# A nanobody against a RelE/ParE family toxin

The surface our binder covers is mostly helical, with nonpolar side chains lying among positively charged ones and a loop at one edge. It belongs to a RelE/ParE family toxin from a type II toxin-antitoxin system of Nitrososphaerota, and our sequence may be just one domain of that protein. Nothing here has been made or tested at the bench: structures and binding effects alike are predictions.

Here is the target: MSRNPKKWDFTKPEDFRSQVLKLLPSLRPKLTEVMTALSESENPIASHKKKITPHGEFYTERLNDDYRLSFNVDFKNRRIIIIRVGAHKSVYGKK

And here is the starting binder, a 112-residue nanobody: EVQLVESGGGLVQAGGSLRLSCVASGIDDSLEYAAWYRQPPGNERDWVATIEGGTTDYADSVKGRFTVSRDNAKNTLYLQMNSLEPEDTATYYCWDGEFIIWGQGTLVTVSS

This is the structural model for those sequences.
Amino acid sequence: MSRNPKKWDFTKPEDFRSQVLKLLPSLRPKLTEVMTALSESENPIASHKKKITPHGEFYTERLNDDYRLSFNVDFKNRRIIIIRVGAHKSVYGKK
Amino acid sequence: EVQLVESGGGLVQAGGSLRLSCVASGIDDSLEYAAWYRQPPGNERDWVATIEGGTTDYADSVKGRFTVSRDNAKNTLYLQMNSLEPEDTATYYCWDGEFIIWGQGTLVTVSS
């Protein structure tokens, strides 16, 4: 097995497994596609608009009409920091 | 780094059986949350079965015919496929729900 030295590693929240379990099984391939594309990209946020909220700043990837993956990027350590996968409301936090 | 390698695919007559295996390497205790998907020729990847801890779940089209299981000692996921039909023809993929990765796939062809 060869490693891609430009691949990004993920940091995932402690409850990520339970978040993924809440997705329909049919949506999990799209999640996998999105995460793979982020990990293999030169710049995970090149085509993304930053979301700015009272709770912080983050980026999102769309899984379907209702579900999003939210994340940030630590460029220094080459890590993608997963915040949440879930319904649109839960990804942006409560207001 | 986790890798998933499927095996056990092949050509089988309708009504026959196959057992697929998926071996995880790189990290112990992989495949505790795992699934089988399949991609029929020219089609999208469809869910087949999930195992999480000791709980299993199946797509309606395979219930009663397919059984997913895990051997903790060998870090291996299995799919026992019985009463196979031509519509089960597909490349079968192992999926790990912790690392969100696919295996490379193993082809199952069911002839009439």
């Amino acid at each position: 097995m060869s490693r891609n030295p430009k691949k990004w590693d993920f940091t995932k929240p402690e409850d990520f497994r339970s978040q993924v379990l809440k997705l329909l099984p049919s949506l999990r391939p799209k999640l996998t596609e999105v995460m793979t594309a982020l990990s293999e990209s030169e710049n995970p946020i090149a085509s993304h608009k930053k979301k700015i909220t009272p709770h912080g700043e983050f980026y999102t990837e769309r899984l379907n009409d209702d579900y999003r993956l939210s994340f940030n990027v630590d460029f220094k350590n080459r890590r993608i920091i997963i915040i949440r996968v879930g319904a649109h409301k839960s990804v942006y936090g409560k207001k | 780094e986790v890798q998933l390698v499927e095996s056990g695919g092949g050509l089988v007559q309708a009504g026959g059986s196959l057992r697929l295996s998926c071996v995880a390497s790189g990290i112990d205790d992989s495949l505790e949350y795992a699934a089988w998907y399949r991609q029929p020729p020219g089609n999208e990847r469809d869910w087949v079965a999930t195992i999480e801890g000791g709980t299993t779940d199946y797509a309606d089209s395979v219930k009663g015919r397919f059984t997913v299981s895990r051997d903790n000692a060998k870090n291996t996921l299995y799919l026992q496929m019985n009463s196979l039909e031509p519509e089960d023809t597909a490349t079968y993929y192992c999926w790990d729900g912790e690392f969100i990765i696919w295996g490379q796939g193993t082809l199952v062809t069911v002839s009439s």

Numbering runs sequentially along each chain, without an antibody scheme. The site comprises the target's helical residues F16, R17, V20, L21, P25, R28, P29, L31, T32 and M35, plus K12 in the loop. The nanobody meets it with all three CDR loops and with framework residues Y37, W47 and W102. We compare each design with its parent, the best design up to that point.

## 1. E98D

We begin with E98D, in CDR3. The binder's glutamate forms salt bridges with the target's K12 and R17, and a backbone hydrogen bond with K12. Set against the starting design, the variant is predicted to bind far better, and it becomes the parent.

Aspartate keeps the backbone hydrogen bond and the R17 salt bridge but gives up the bridge to K12. The contacts alone do not explain the gain, though a shorter acid may have less flexibility to lose on binding.

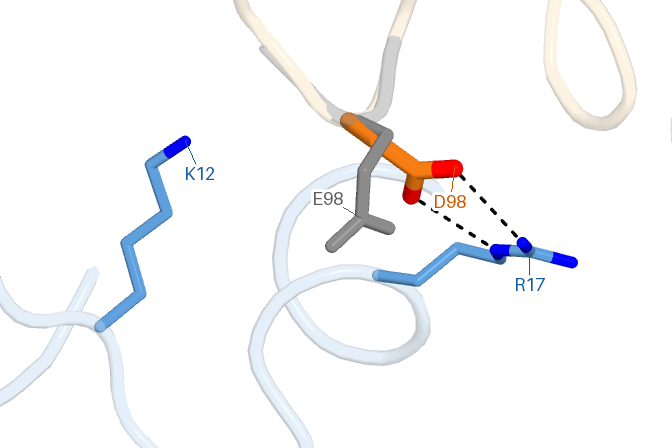
E98D beside the target's K12 and R17, with the old side chain in gray, the new one in orange and target residues in blue. The close-ups each come from a single predicted structure, whose polar contacts are dashed; only those that persist from model to model count as bonds in the text.

## 2. Y33E

Y33E changes a CDR1 tyrosine that lies against the target's R17, V20 and L21. According to the prediction, it makes the binder much worse at holding the target.

No reliable bound arrangement emerges. An acid might seem suited to the nearby arginine, but V20 and L21 are nonpolar and probably make poor neighbors for a charge.

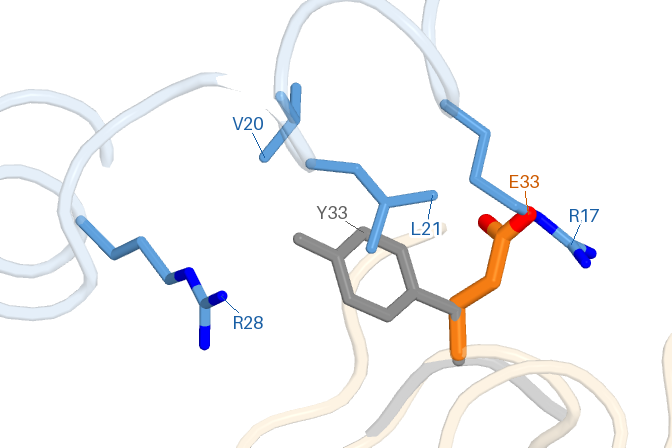
Y33E, overlaid on the parent's pose, with the target's R17, V20, L21 and R28.

## 3. Y33K

Y33K puts a lysine in place of the same ring, over the target's R17, V20 and L21. The predicted effect on binding is strongly unfavorable.

The placement of the binder is again uncertain. Lysine lacks the ring's flat face, and the target's R17 and R28 may repel its positive charge.

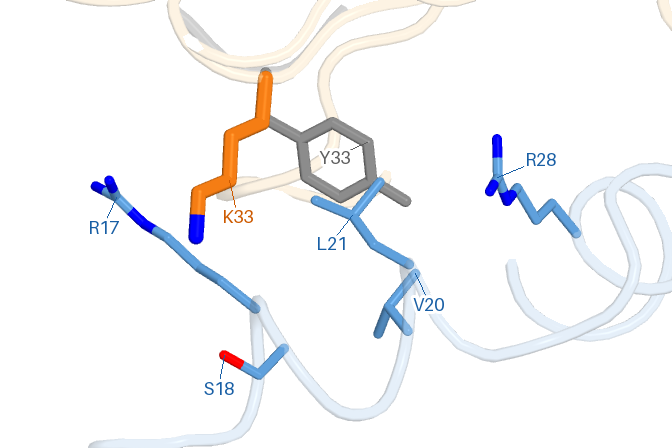
Y33K near the target's R17, S18, V20, L21 and R28.

## 4. T50S

T50S takes a methyl group off a CDR2 threonine that, in the parent, hydrogen bonds to the target's R28. My expectation from the model is that it weakens binding greatly.

Serine only grazes R28. The binder's Y33 also loses contact with the target's V20, and its E52 loses both packing and salt bridge with R17. I infer that threonine's branch orients the hydroxyl and helps hold these neighbors in place.

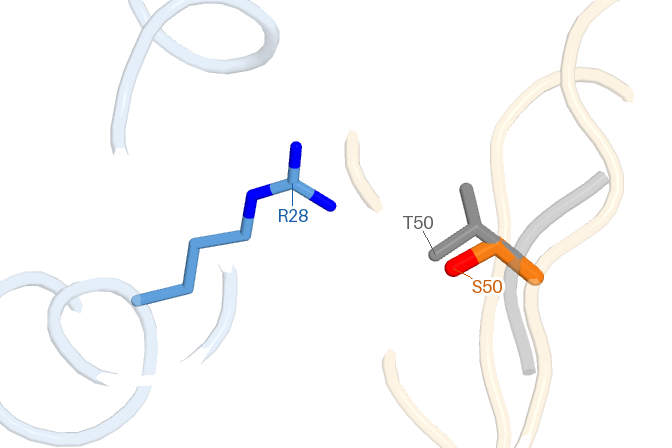
T50S and the target's R28.

## 5. Y33R

With Y33R, arginine replaces the tyrosine resting on the target's R17, V20 and L21. Beside the parent, its computed binding is far inferior.

There is no trustworthy pose to inspect. Arginine does have a flat end, but that end is charged, and it probably covers valine and leucine poorly.

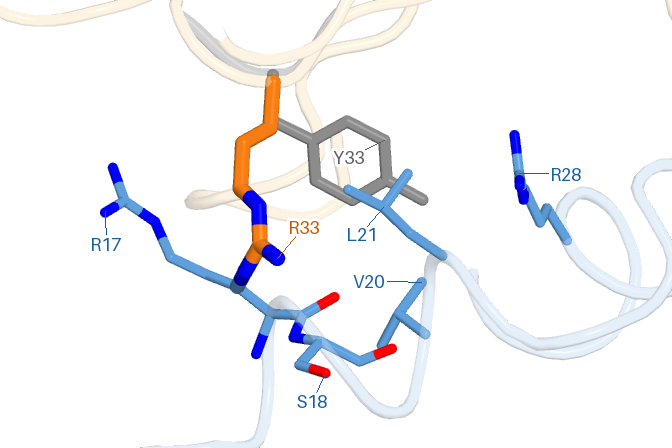
Y33R among the target's R17, S18, V20, L21 and R28.

## 6. I101N

I101N makes a CDR3 isoleucine polar, at a position that only brushes the target's T32. The model says this leaves the binder much less able to hold on.

The complex becomes uncertain, which so light a contact does not explain. Perhaps the isoleucine supports the loop between the binder's I100 and W102, both of which pack on the target.

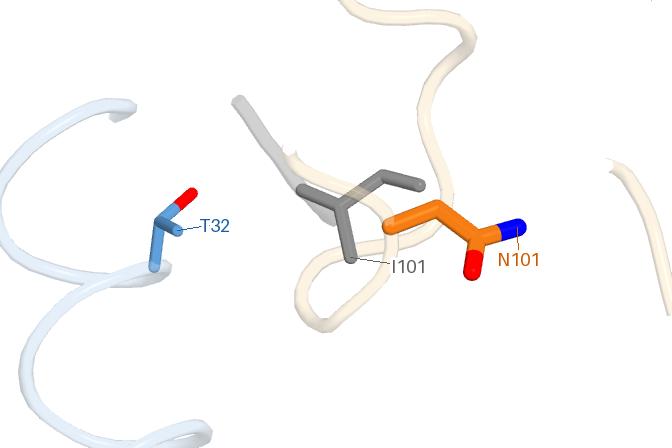
I101N next to the target's T32.

## 7. I100L

I100L swaps a CDR3 isoleucine for its isomer. The original nestles among the target's F16, V20, L31, T32 and M35. The effect on modelled binding is heavily unfavorable.

Leucine yields no convincing complex. It has the same size and nonpolar character but branches one carbon farther out, so this patch seems to select for shape.

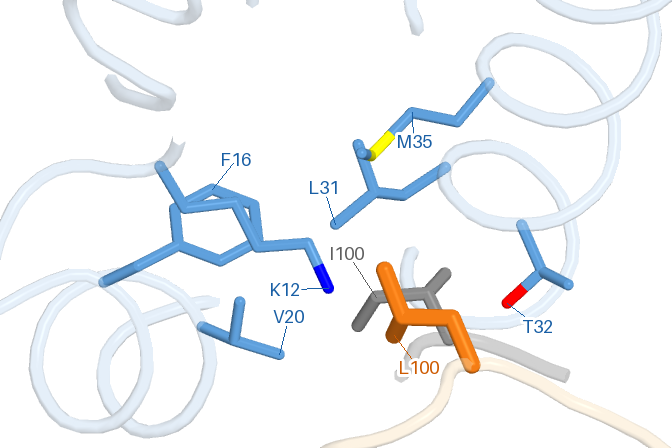
I100L with the target's K12, F16, V20, L31, T32 and M35.

## 8. Y33D

Y33D offers a short acid where tyrosine covers the target's R17, V20 and L21. I expect, from the calculation, much weaker binding.

The model cannot place this binder with confidence. Both signs of charge have now fared badly here, suggesting that covering the nonpolar surface matters more than pairing with an arginine.

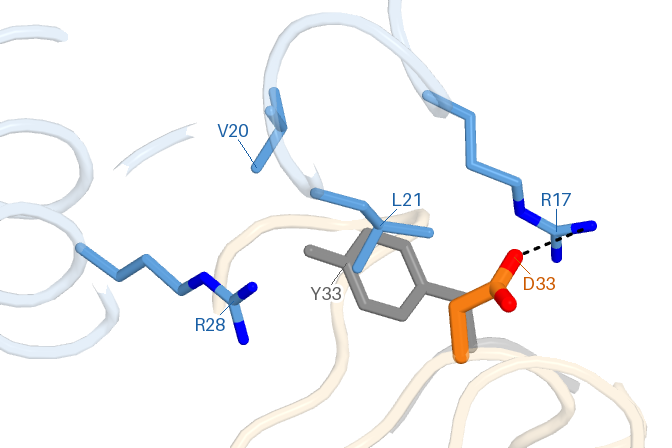
Y33D facing the target's R17, V20, L21 and R28.

## 9. G97P

G97P introduces proline at a CDR3 glycine that makes only glancing contact with the target's V20. Compared with the parent, the variant is predicted to bind far less well.

No dependable pose is found. Proline adds bulk and restricts the backbone, and either could disturb the loop that carries the binder's D98 and I100.

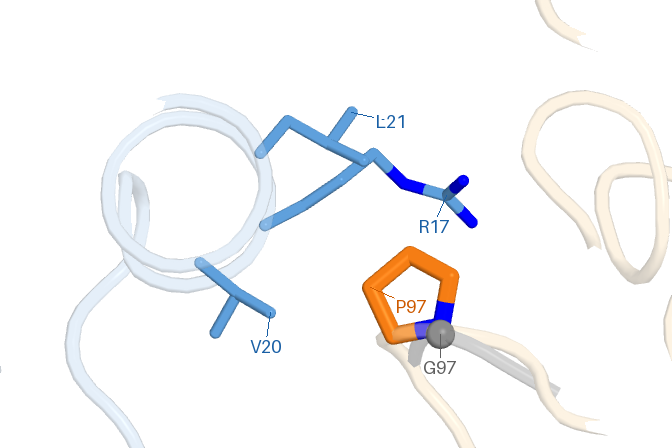
G97P near the target's R17, V20 and L21.

## 10. Y33V

Y33V tries a small nonpolar residue in place of the ring on the target's R17, V20 and L21. By the prediction, the binder's hold becomes much poorer.

The binding geometry is unresolved. Since valine is uncharged, charge cannot be the whole story at this position, and the side chain probably needs a ring's reach and breadth too.

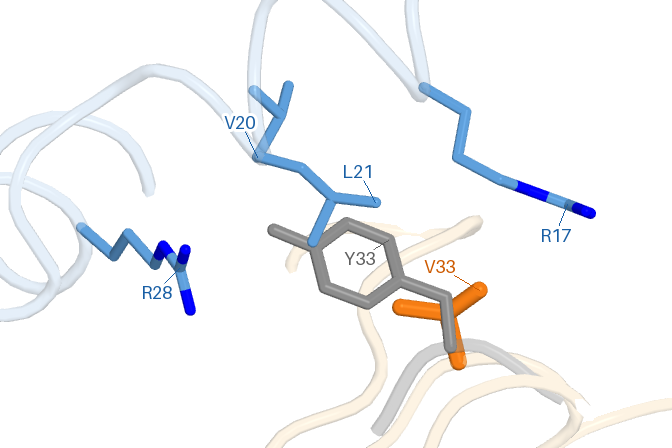
Y33V with the target's R17, V20, L21 and R28.

## 11. A35W

A35W greatly enlarges a CDR1 alanine that has no consistent contact with the target. The computed effect on binding is sharply unfavorable.

We get no credible bound structure. A residue without target contacts need not have free space around it, and tryptophan may crowd the binder's own interface side chains.

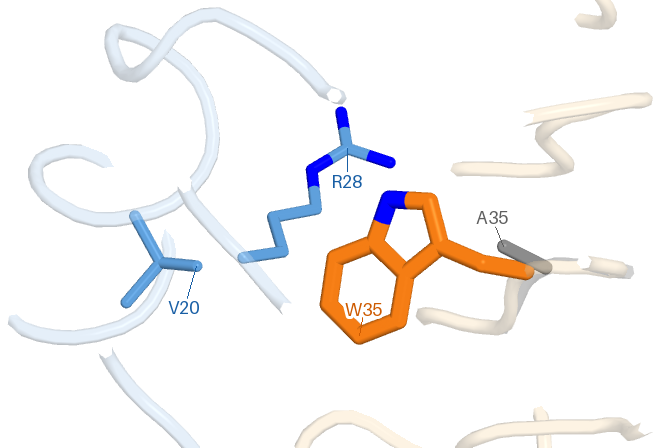
A35W, superimposed on the parent's pose, with the target's V20 and R28.

## 12. G97I

G97I gives a branched side chain to the glycine that skims the target's V20. My reading of the prediction is that binding weakens considerably.

Isoleucine does pack on the target's R17, V20 and L21. But the binder's Y33 loses V20, and its E52 loses its packing and salt bridge with R17. The newcomer seems to compete for surface already in use. Together with the proline result, this suggests little room for a side chain here.

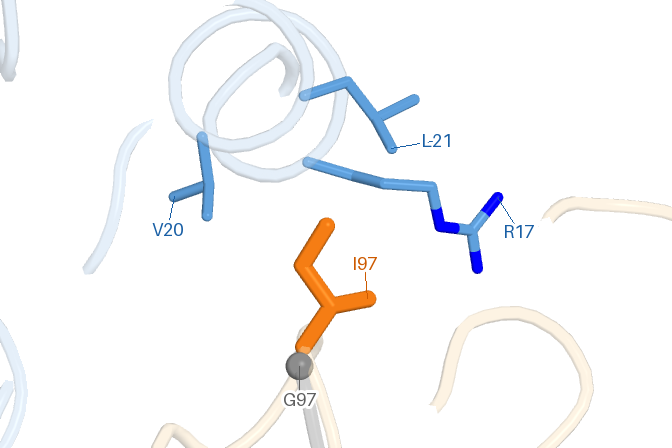
G97I alongside the target's R17, V20 and L21.

## 13. W95Q

W95Q replaces a CDR3 tryptophan that packs on the target's V20 and R28 and hydrogen bonds to T32. Measured against the parent in the model, its binding is far inferior.

The pose is no longer secure. Glutamine can donate a hydrogen bond, but it presumably cannot replace the broad, rigid ring that both packs and positions the donor.

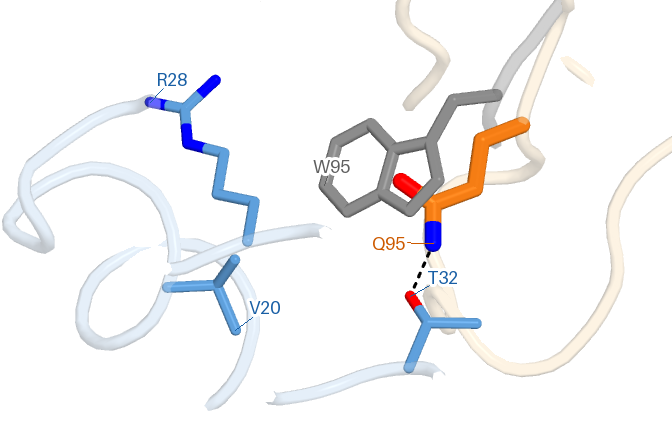
W95Q with the target's V20, R28 and T32.

## 14. Y33F

Y33F removes just the hydroxyl from the tyrosine on the target's R17, V20 and L21. According to the prediction, the binder holds the target better, and this design, E98D/Y33F, becomes the parent.

Phenylalanine keeps the same packing partners, although the binder's W95 no longer packs on V20. The contacts show no obvious gain. Possibly the ring is what this spot needs, and the hydroxyl costs more to bury than it returns.

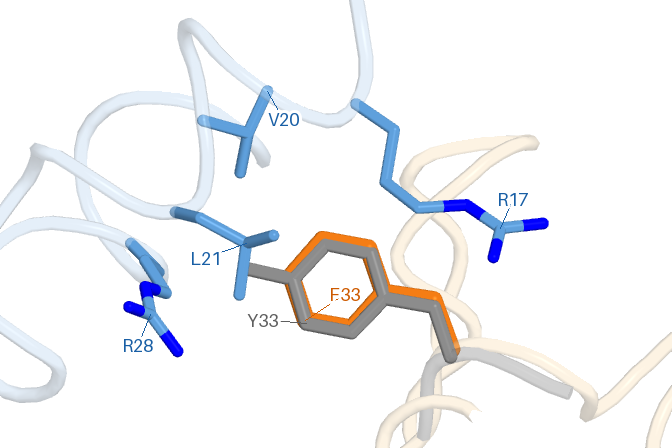
Y33F against the target's R17, V20, L21 and R28.

## 15. F33W

F33W enlarges the new parent's ring, which sits on the target's R17, V20 and L21. The predicted consequence for binding is very unfavorable.

Tryptophan reaches the same residues, but the binder's E52 stops packing on R17. The larger ring may unsettle its neighbors, so size appears to matter as well as aromatic character.

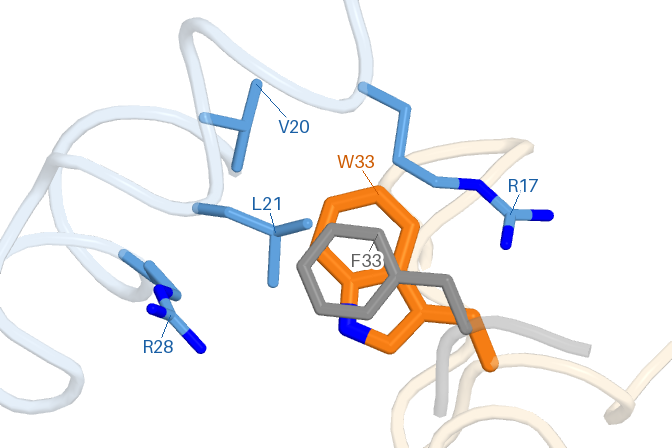
F33W with the target's R17, V20, L21 and R28.

## 16. F99Y

F99Y adds a hydroxyl to a CDR3 phenylalanine in faint contact with the target's K12. I expect from the model that binding stays about the same, and the parent is kept.

Tyrosine touches K12 just as lightly. The hydroxyl probably points away from anything that would reward or penalize it.

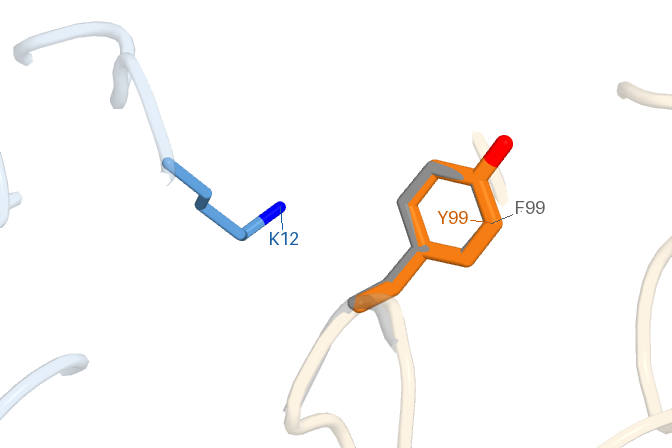
F99Y beside the target's K12.

## What this target wants

The best design overall is E98D/Y33F, with a confidently modelled interface and far better predicted binding than the start.

Its sequence is: EVQLVESGGGLVQAGGSLRLSCVASGIDDSLEFAAWYRQPPGNERDWVATIEGGTTDYADSVKGRFTVSRDNAKNTLYLQMNSLEPEDTATYYCWDGDFIIWGQGTLVTVSS

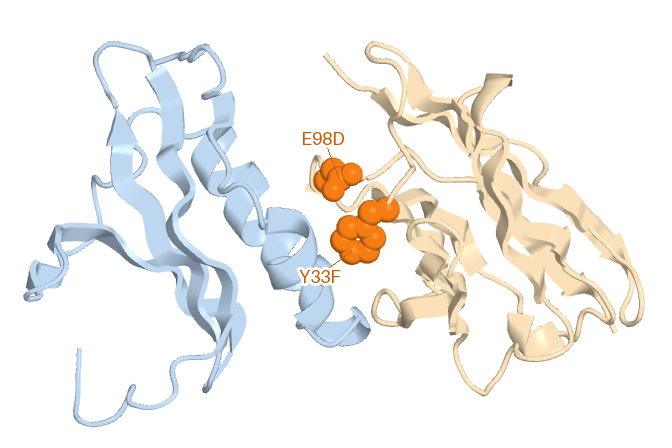
The whole final complex, with the target in pale blue, the binder in pale orange and the side chains that differ from the start as orange spheres.

The predictions favor closely fitted nonpolar side chains on the target's helical surface. Binder position 33 does best with phenylalanine over R17, V20 and L21, followed by tyrosine. Position 100 prefers isoleucine for the patch around F16, L31 and M35, and position 95 suits tryptophan, which packs on R28 and hydrogen bonds to T32. The framework's Y37, W47 and W102 together cover the target's P25, P29 and T32, though they were never varied.

Alongside this packing, the binder's acids E32, E52 and D98 pair with the target's R17, and aspartate is favored over glutamate at 98. The models also favor keeping the binder's T50, A35, G97 and I101, which may support the main contacts, while position 99 accepts phenylalanine or tyrosine. They argue against charge, valine or tryptophan at 33, against added bulk at 35 or 97, and against assuming that a similar residue will do at 50 or 100.